Designing a minibinder against a TetR family regulator

The target was a TetR family transcriptional regulator from Paracoccaceae.

Target sequence: MTERTSSNPPPNRQEQRSEDTRRRVCDAAVSCLDDMGYSETSIQRVQERAEVSRGALMHQFATKEDLMADTLSRLLAPTRTGKSQNAARRNTVARGVSMENDLLSLWSKVVDRPEGRAMVEILVTARTDKKLRDKVEPVLKKYNDDINQDILRVYQSTNGTDEDVVELWAICRVFLRSLHLQERFTSDPEAAQKMISRFAKLVAPHMRRRQPEPDQ

Starting binder sequence: SDDDEEDAEFEEELEELVERLENGDYGSISDIDVYRMMQGTFRFIISAELSDRFDDAAERFYGR

Here is the predicted structure of the unmutated complex.
Amino acid sequence: MTERTSSNPPPNRQEQRSEDTRRRVCDAAVSCLDDMGYSETSIQRVQERAEVSRGALMHQFATKEDLMADTLSRLLAPTRTGKSQNAARRNTVARGVSMENDLLSLWSKVVDRPEGRAMVEILVTARTDKKLRDKVEPVLKKYNDDINQDILRVYQSTNGTDEDVVELWAICRVFLRSLHLQERFTSDPEAAQKMISRFAKLVAPHMRRRQPEPDQ
Amino acid sequence: SDDDEEDAEFEEELEELVERLENGDYGSISDIDVYRMMQGTFRFIISAELSDRFDDAAERFYGR
């Protein structure tokens, strides 16, 4: 028997429309940040680019800082799924066969994207804007706690400890994000890839991607 | 273990997204949705087959 009361509004429909609006607004915020930077990005410009009504946007976000913190939260969150009934260990192959491939792939698929550049705009502004910093600080704390545990599932030290891996990956993330600072000032269209390849040679002796265990 | 369960949960969510992308069902999917899952492929262990399918599907989605 699959019985549902019809007296309550369906939470999925209201939540779905609200979530669709938040997604469109956050996509527009990313586009604005990448296009014109943080200071030129206003709530009105995001509203216009998202093509949502003023009422819909103001229902979701009271301030620019609220919008930016929510945008950052979505950019940093890996998943929001419910529990899986299939918790069996999988025989997986590592993404990329080398640290060089992993870093180049992370650059091209994550960092060198509008979302990655928008994230940098928010982070740089938060250094000096206390209202923004207060809103983004808990987002960053959760991200840092999560990523440190996540990366240890994927990587191991070749001759050190788990903390060496965590520290080295933090360095890798900072290095990759910093490449945006010089992107517009180089004539070599492959400058980023060349720097990443050389950096990977420094990193590769110190950690490696975990390999699947053979079946027994 | 708890790590294997998280990997399986992520892989299930990713497979659902990839199937929608492969079918051209872009409806309520946003660039941030795809970006979030792409980040996940560097934070969770998934099959190489699913990873390759996602790379292809995401590239088509971004070019839409």

All structures were computed, as was every judgment of whether a mutation raised, lowered or preserved binding; nothing was measured.

The first step made D3→S in binder helix 1, and predicted affinity was essentially unchanged. Serine rested against target R153 just as aspartate had, which suggested that this contact did not need a negative charge. The starting sequence remained the working design.

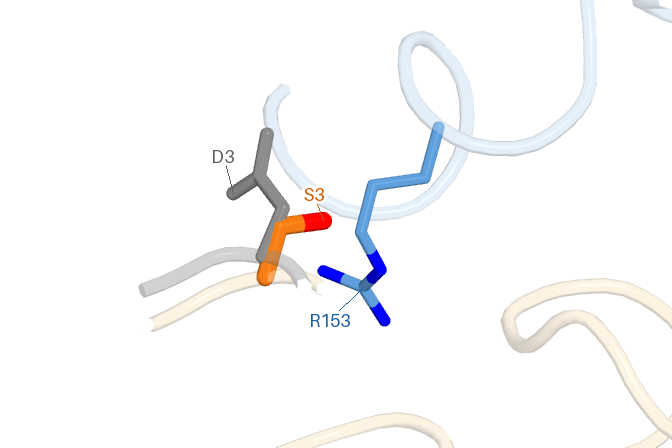
D3→S beside target R153, with the old side chain in gray, the new one in orange and target residues in blue. In every panel, a dashed line is a polar contact in that particular model; only those that persist from model to model count as bonds in the text.

Step 2 made E13→W in helix 1 and was predicted to weaken binding greatly. The glutamate had hydrogen-bonded to target T79 and touched T81 in the same loop. The variant could not be placed reliably on the target, so a poor fit of the bulky indole was only an inference. The mutation was dropped.

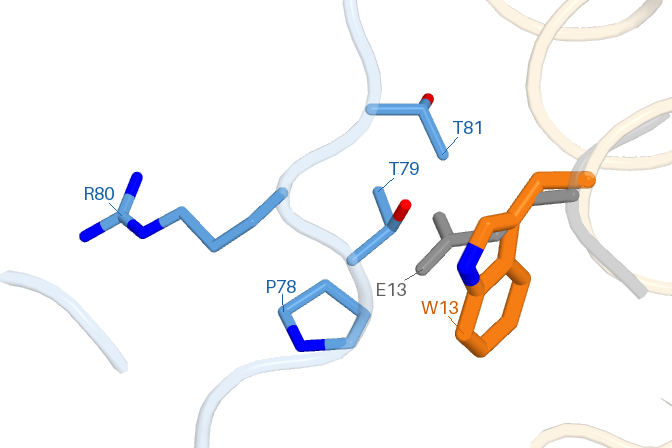
E13→W laid onto the earlier pose, with target P78, T79, R80 and T81.

Step 3 made G27→D in the loop after helix 1, and computed binding went up. Neither residue made a lasting contact with the target. Elsewhere, binder F10 gained contact with target T79 and binder T41 a hydrogen bond to target R95, while binder R43 left target P78. Replacing a flexible glycine may have steadied the loop, but the contacts gave no direct explanation. This became the working design.

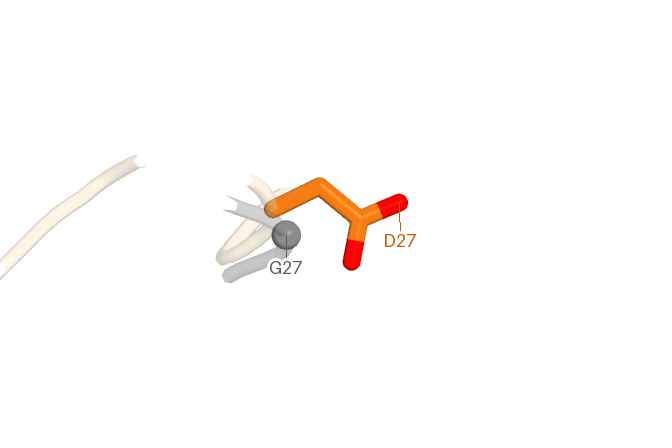
G27→D in the binder, with no target residue near enough to draw.

Step 4 combined D3→S and E12→A in helix 1 with Q39→F in helix 2, and predicted affinity was much lower. Binder S3 hydrogen-bonded through its backbone to target R153, but A12 lost the bond to target S84. Binder Q39 had bonded to the backbone of target L75; phenylalanine, which has no side-chain donor, instead lay against target L106, V110 and Y143. Binder Y35 also lost its hydrogen bond, and E6 a salt bridge. New hydrophobic contact apparently did not repay these polar losses, though no single mutation could be blamed. None was kept.

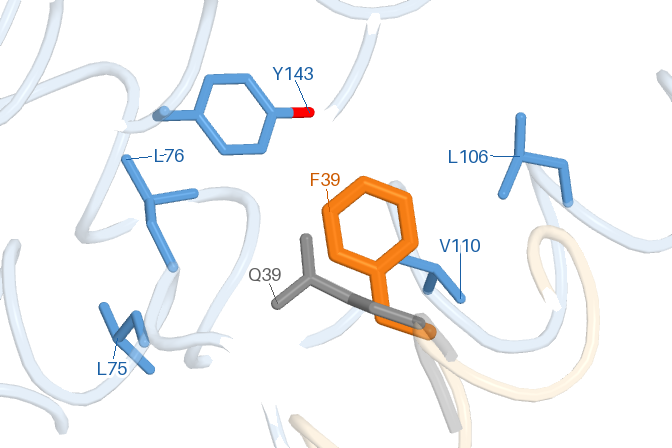
Q39→F among target L75, L76, L106, V110 and Y143.

Step 5 made E9→M and L17→F in helix 1 and Y35→R in helix 2. The variant was predicted to bind far worse and was discarded. It had no dependable pose. Previously, binder E9 had bonded to the backbone of target G82, L17 had made no lasting contact, and Y35 had lain against target L75, V110 and E115 while bonding to the V110 backbone. Arginine seemed ill suited to that partly hydrophobic site, but its effect was not isolated.

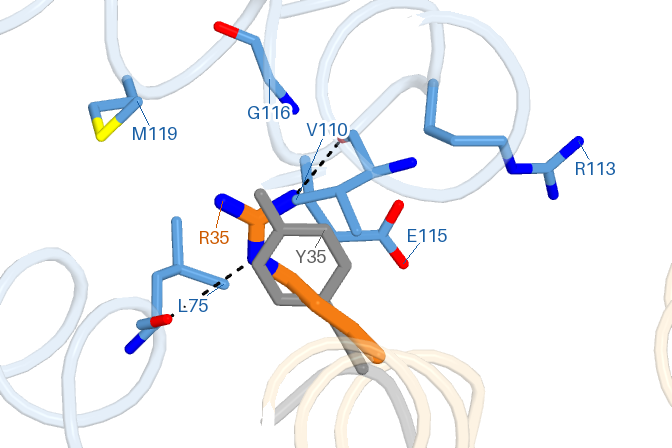
Y35→R with target L75, V110, R113, E115 and M119.

Step 6 made Y35→D alone, and computed binding fell sharply. Aspartate lost the contacts with target L75 and V110, including the backbone hydrogen bond, and put a negative charge beside target E115. Both the missing ring and charge repulsion probably contributed. The working design kept its tyrosine.

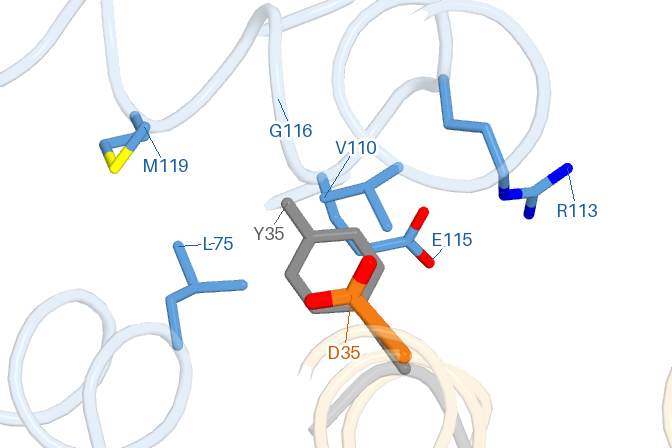
Y35→D with target L75, V110, E115 and their neighbors.

Step 7 made D4→G, F42→W and Y62→L, one in each helix, and was expected to reduce affinity greatly. Binder position 4 had no stable contact before or after. W42 retained the phenylalanine's contacts with target R95, S105, L106, K109 and V110 and added a bond to the backbone of target D102, while L62 still touched target R113. Although binder E5 left target A87, the contacts did not explain so large a drop. Glycine may have destabilized helix 1, or the indole may have fitted awkwardly. The set was rejected.

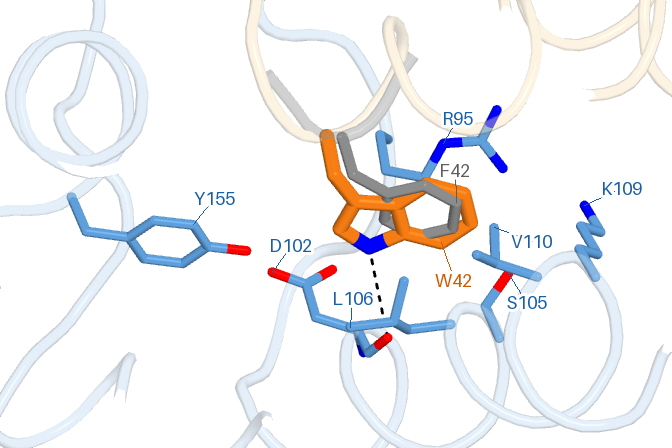
F42→W with target R95, D102, S105, L106, K109 and V110.

Step 8 made T41→K in helix 2, and predicted affinity was lower. Threonine's hydrogen bond to target R95 disappeared, and lysine only grazed target K109 and R209. A long, positive side chain was probably a poor match for these basic neighbors. Threonine stayed.

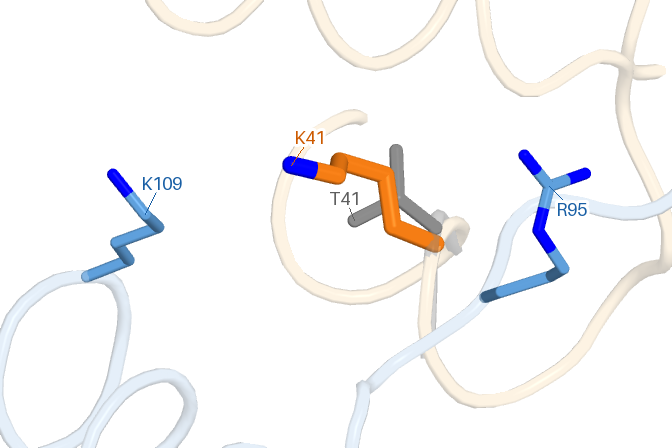
T41→K near target R95 and K109.

Step 9 made E5→L, E12→Y and E13→H in helix 1, and computed binding stayed about level. Binder position 5 lost contact with target A87 and position 12 its bond to target S84, while H13 settled against target T81. Binder F44 gained contact with target D150, and T41 lost its bond to target R95. The lost interactions were apparently either minor or offset by the new ones. The working design did not change.

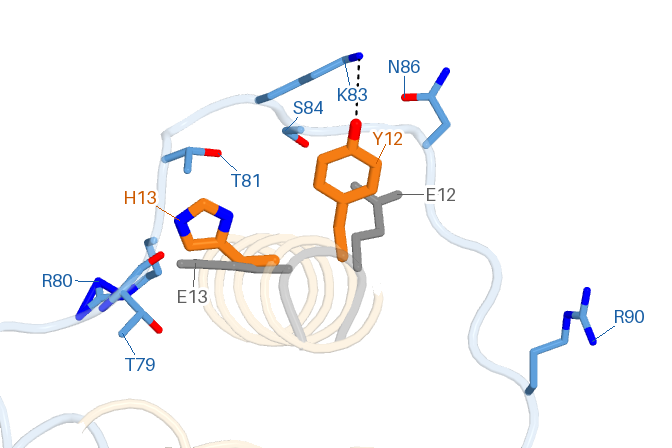
E12→Y and E13→H with target T79, T81, S84 and N86.

Step 10 made A8→T in helix 1 and was predicted to leave binding much the same. Alanine had only brushed target A87 and R90, and threonine made no consistent contact, which suggested a peripheral position. The mutation was not adopted.

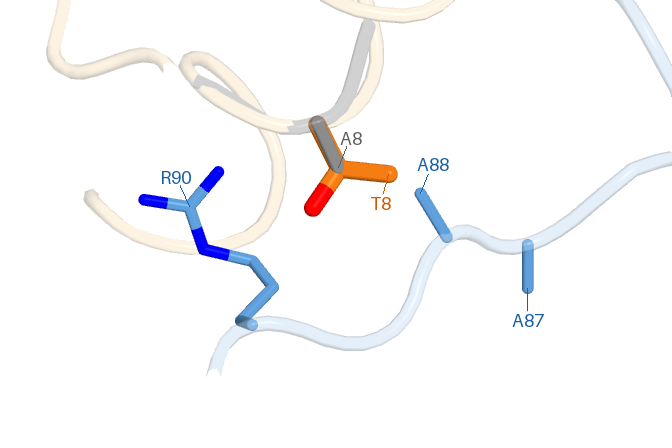
A8→T near target A87, A88 and R90.

Step 11 joined E12→Q in helix 1 with S30→F and S47→M in the loops flanking helix 2. It was predicted to weaken binding severely, and no reliable complex emerged. Binder E12 had bonded to target S84, S30 had touched target R23, and S47 had skimmed target T92 and V93. Since position 12 had accepted tyrosine in step 9, the larger loop residues were the likelier cause, though neither was tested alone. All three were dropped.

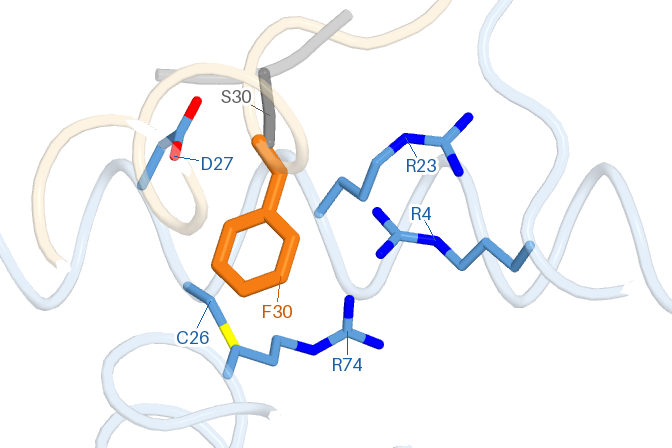
S30→F laid onto the earlier pose, with target R23, C26, D27 and R74.

Step 12 made R20→Q in helix 1, and the variant was predicted to bind worse. Neither side chain held a contact with the target, and binder Y35 even gained one with target M119, so the contacts left the result unexplained. Arginine was retained.

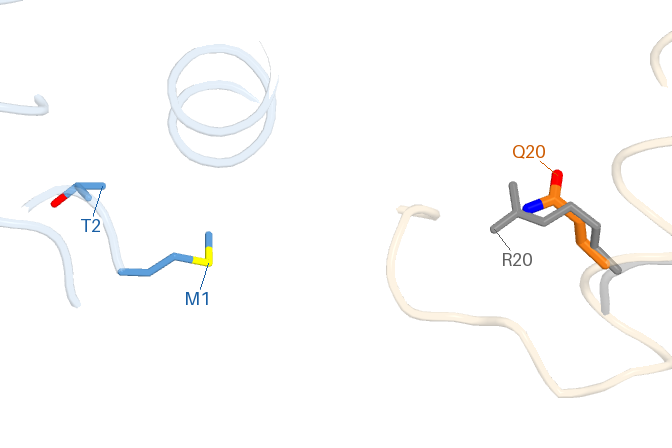
R20→Q with target M1 and T2.

Step 13 made E11→S in helix 1 with M38→D and R43→Y in helix 2, and computed binding went down steeply. The variant's placement was uncertain. In the working design, binder E11 had formed a salt bridge with target R90, M38 had lain along target K109, and R43 had touched target I147 while pairing with target D150. Removing both ion pairs and the methionine plausibly cost a great deal, but the shares could not be separated. The set was discarded.

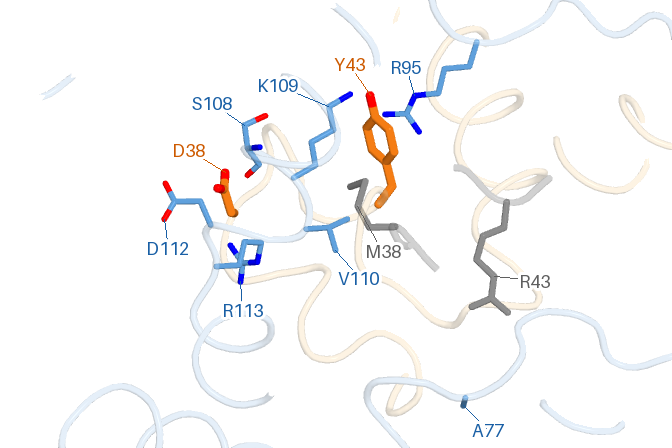
R43→Y and M38→D laid onto the earlier pose, with target A77, R95, K109, V110 and R113.

Step 14 made D3→S, E6→A and E9→S in helix 1 and was expected to enhance affinity. Binder S3 still touched target R153. E6 had formed salt bridges with target R80 and R153 but had also sat near the like charge of target D150; alanine gave up all of this and merely grazed R153. Binder S9 preserved the bond to the backbone of target G82, and E12 gained one to target N86. Smaller, neutral residues may have eased repulsion and let this very acidic helix sit better. D3→S alone had made little difference earlier, and the credit belonged to the set. All three joined G27→D in the working design.

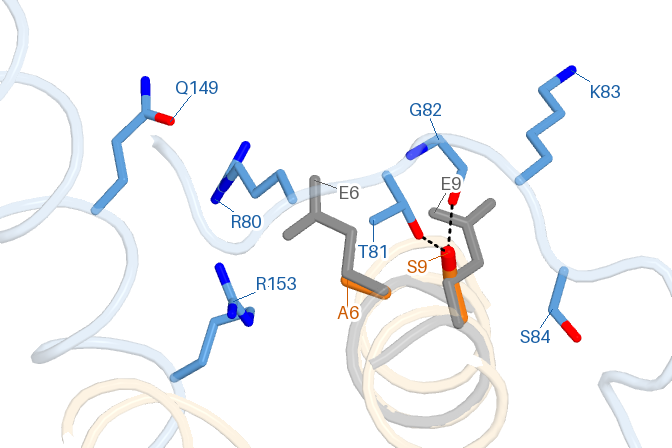
E9→S and E6→A with target R80, G82, S84 and R153.

Step 15 made S9→T in helix 1, and predicted affinity was far lower. Serine had bonded to the backbone of target G82, whereas the variant had no trustworthy pose. Threonine keeps the hydroxyl but branches close to the backbone. Because the longer glutamate had fitted here, branching seemed a likelier problem than size alone. Serine stayed.

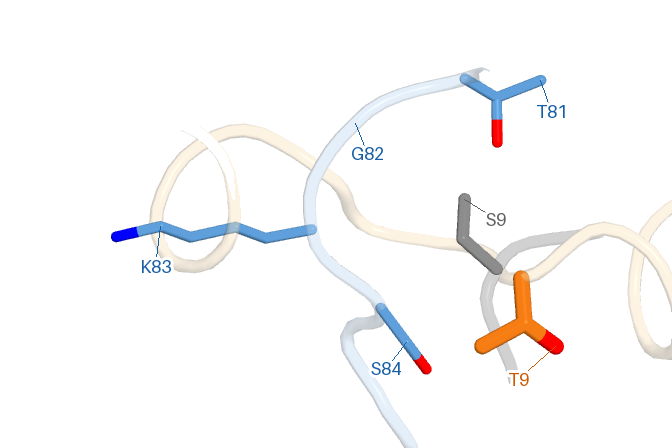
S9→T laid onto the earlier pose, with target T81, G82, K83 and S84.

Step 16 made T41→W in helix 2 and was predicted to weaken binding markedly. By then threonine had no persistent target contact, and the variant could not be positioned with confidence. Together with the lysine result, this suggested that the position favored a small side chain more than any particular hydrogen bond. The mutation was rejected.

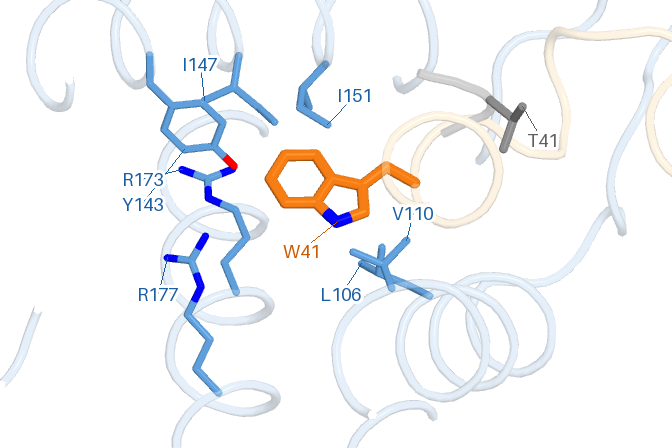
T41→W laid onto the earlier pose, with target L106, V110, Y143, I147 and I151.

Step 17 made Y35→A and M38→F in helix 2 and Y62→R in helix 3. The variant was predicted to bind much worse. Binder Y35 had contacted target L75, V110, E115 and M119, whereas alanine scarcely reached L75. F38 lost methionine's contact with target K109, and R62 bonded to the K109 backbone but sat beside the positive target R113. The binder shifted, and its F42 left target V110. Losing the ring at position 35 probably mattered, as in step 6, though the other mutations may have contributed. None was kept.

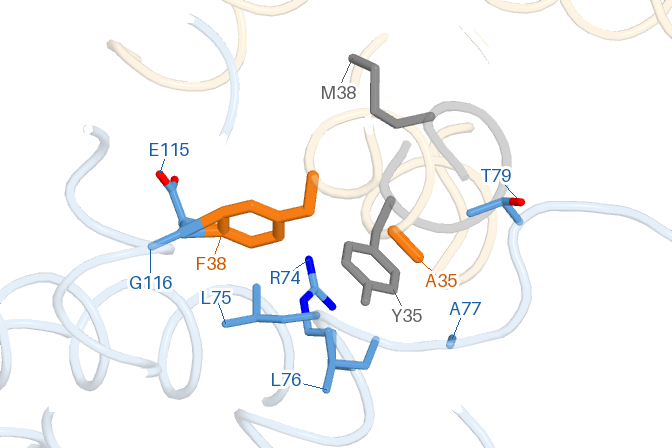
Y35→A and M38→F, with the old binder laid onto the new pose, near target R74, L75, A77 and E115.

Step 18 made D4→S in helix 1, S30→Y in the following loop and F42→W in helix 2, and was expected to reduce affinity substantially. No convincing pose was found. Binder D4 had lacked a stable contact, S30 had touched target R23, and F42 had nestled against target S105, L106 and V110. An aromatic at position 30 and tryptophan at 42 had each accompanied a large predicted loss before, making excess bulk a plausible but unproven cause. The set was dropped.

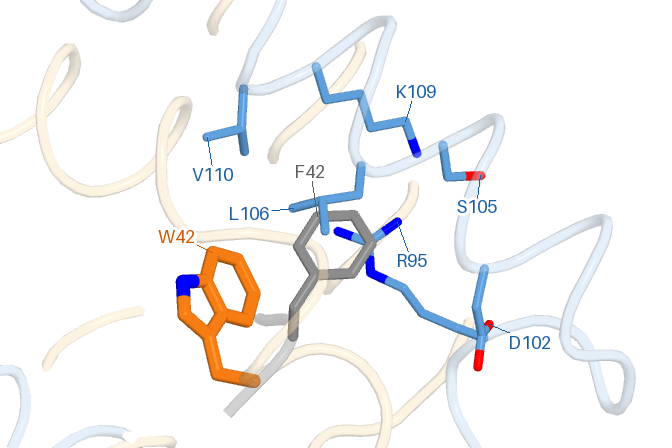
F42→W laid onto the earlier pose, with target S105, L106, K109 and V110.

The best design was that of step 14, carrying D3→S, E6→A, E9→S and G27→D. It was predicted to bind far better than the start, and its interface was modelled with confidence.

Final binder sequence: SDSDEADASFEEELEELVERLENGDYDSISDIDVYRMMQGTFRFIISAELSDRFDDAAERFYGR

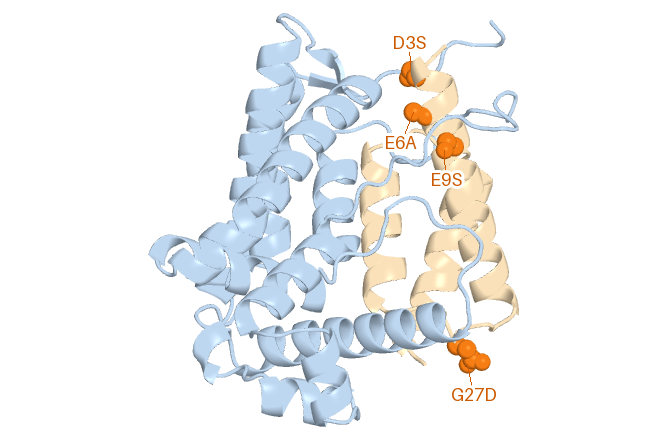
The whole final complex, with the target in pale blue, the binder in pale orange and side chains that differ from the start as orange spheres.

The predictions favored an interface built on binder helix 2. The clearest preference was for tyrosine at 35, against target L75, V110, E115 and M119. Evidence from combined mutations supported methionine at 38 along target K109, glutamine at 39 bonding to the target L75 backbone, phenylalanine at 42 against target L106 and V110, and arginine at 43 paired with target D150. Binder I32 on target V30 and L75, R36 bonding to the target P78 backbone, and D55 paired with target K109 also formed part of the modelled interface but were never varied.

Around that core, the predictions favored a less acidic start to helix 1, with small residues at binder positions 3 and 6 and serine at 9, along with arginine at 20 and aspartate at 27. They disfavored threonine at 9, tryptophan at 13, aspartate at 35, large side chains at 41 and, less certainly, aromatics at 30 and tryptophan at 42.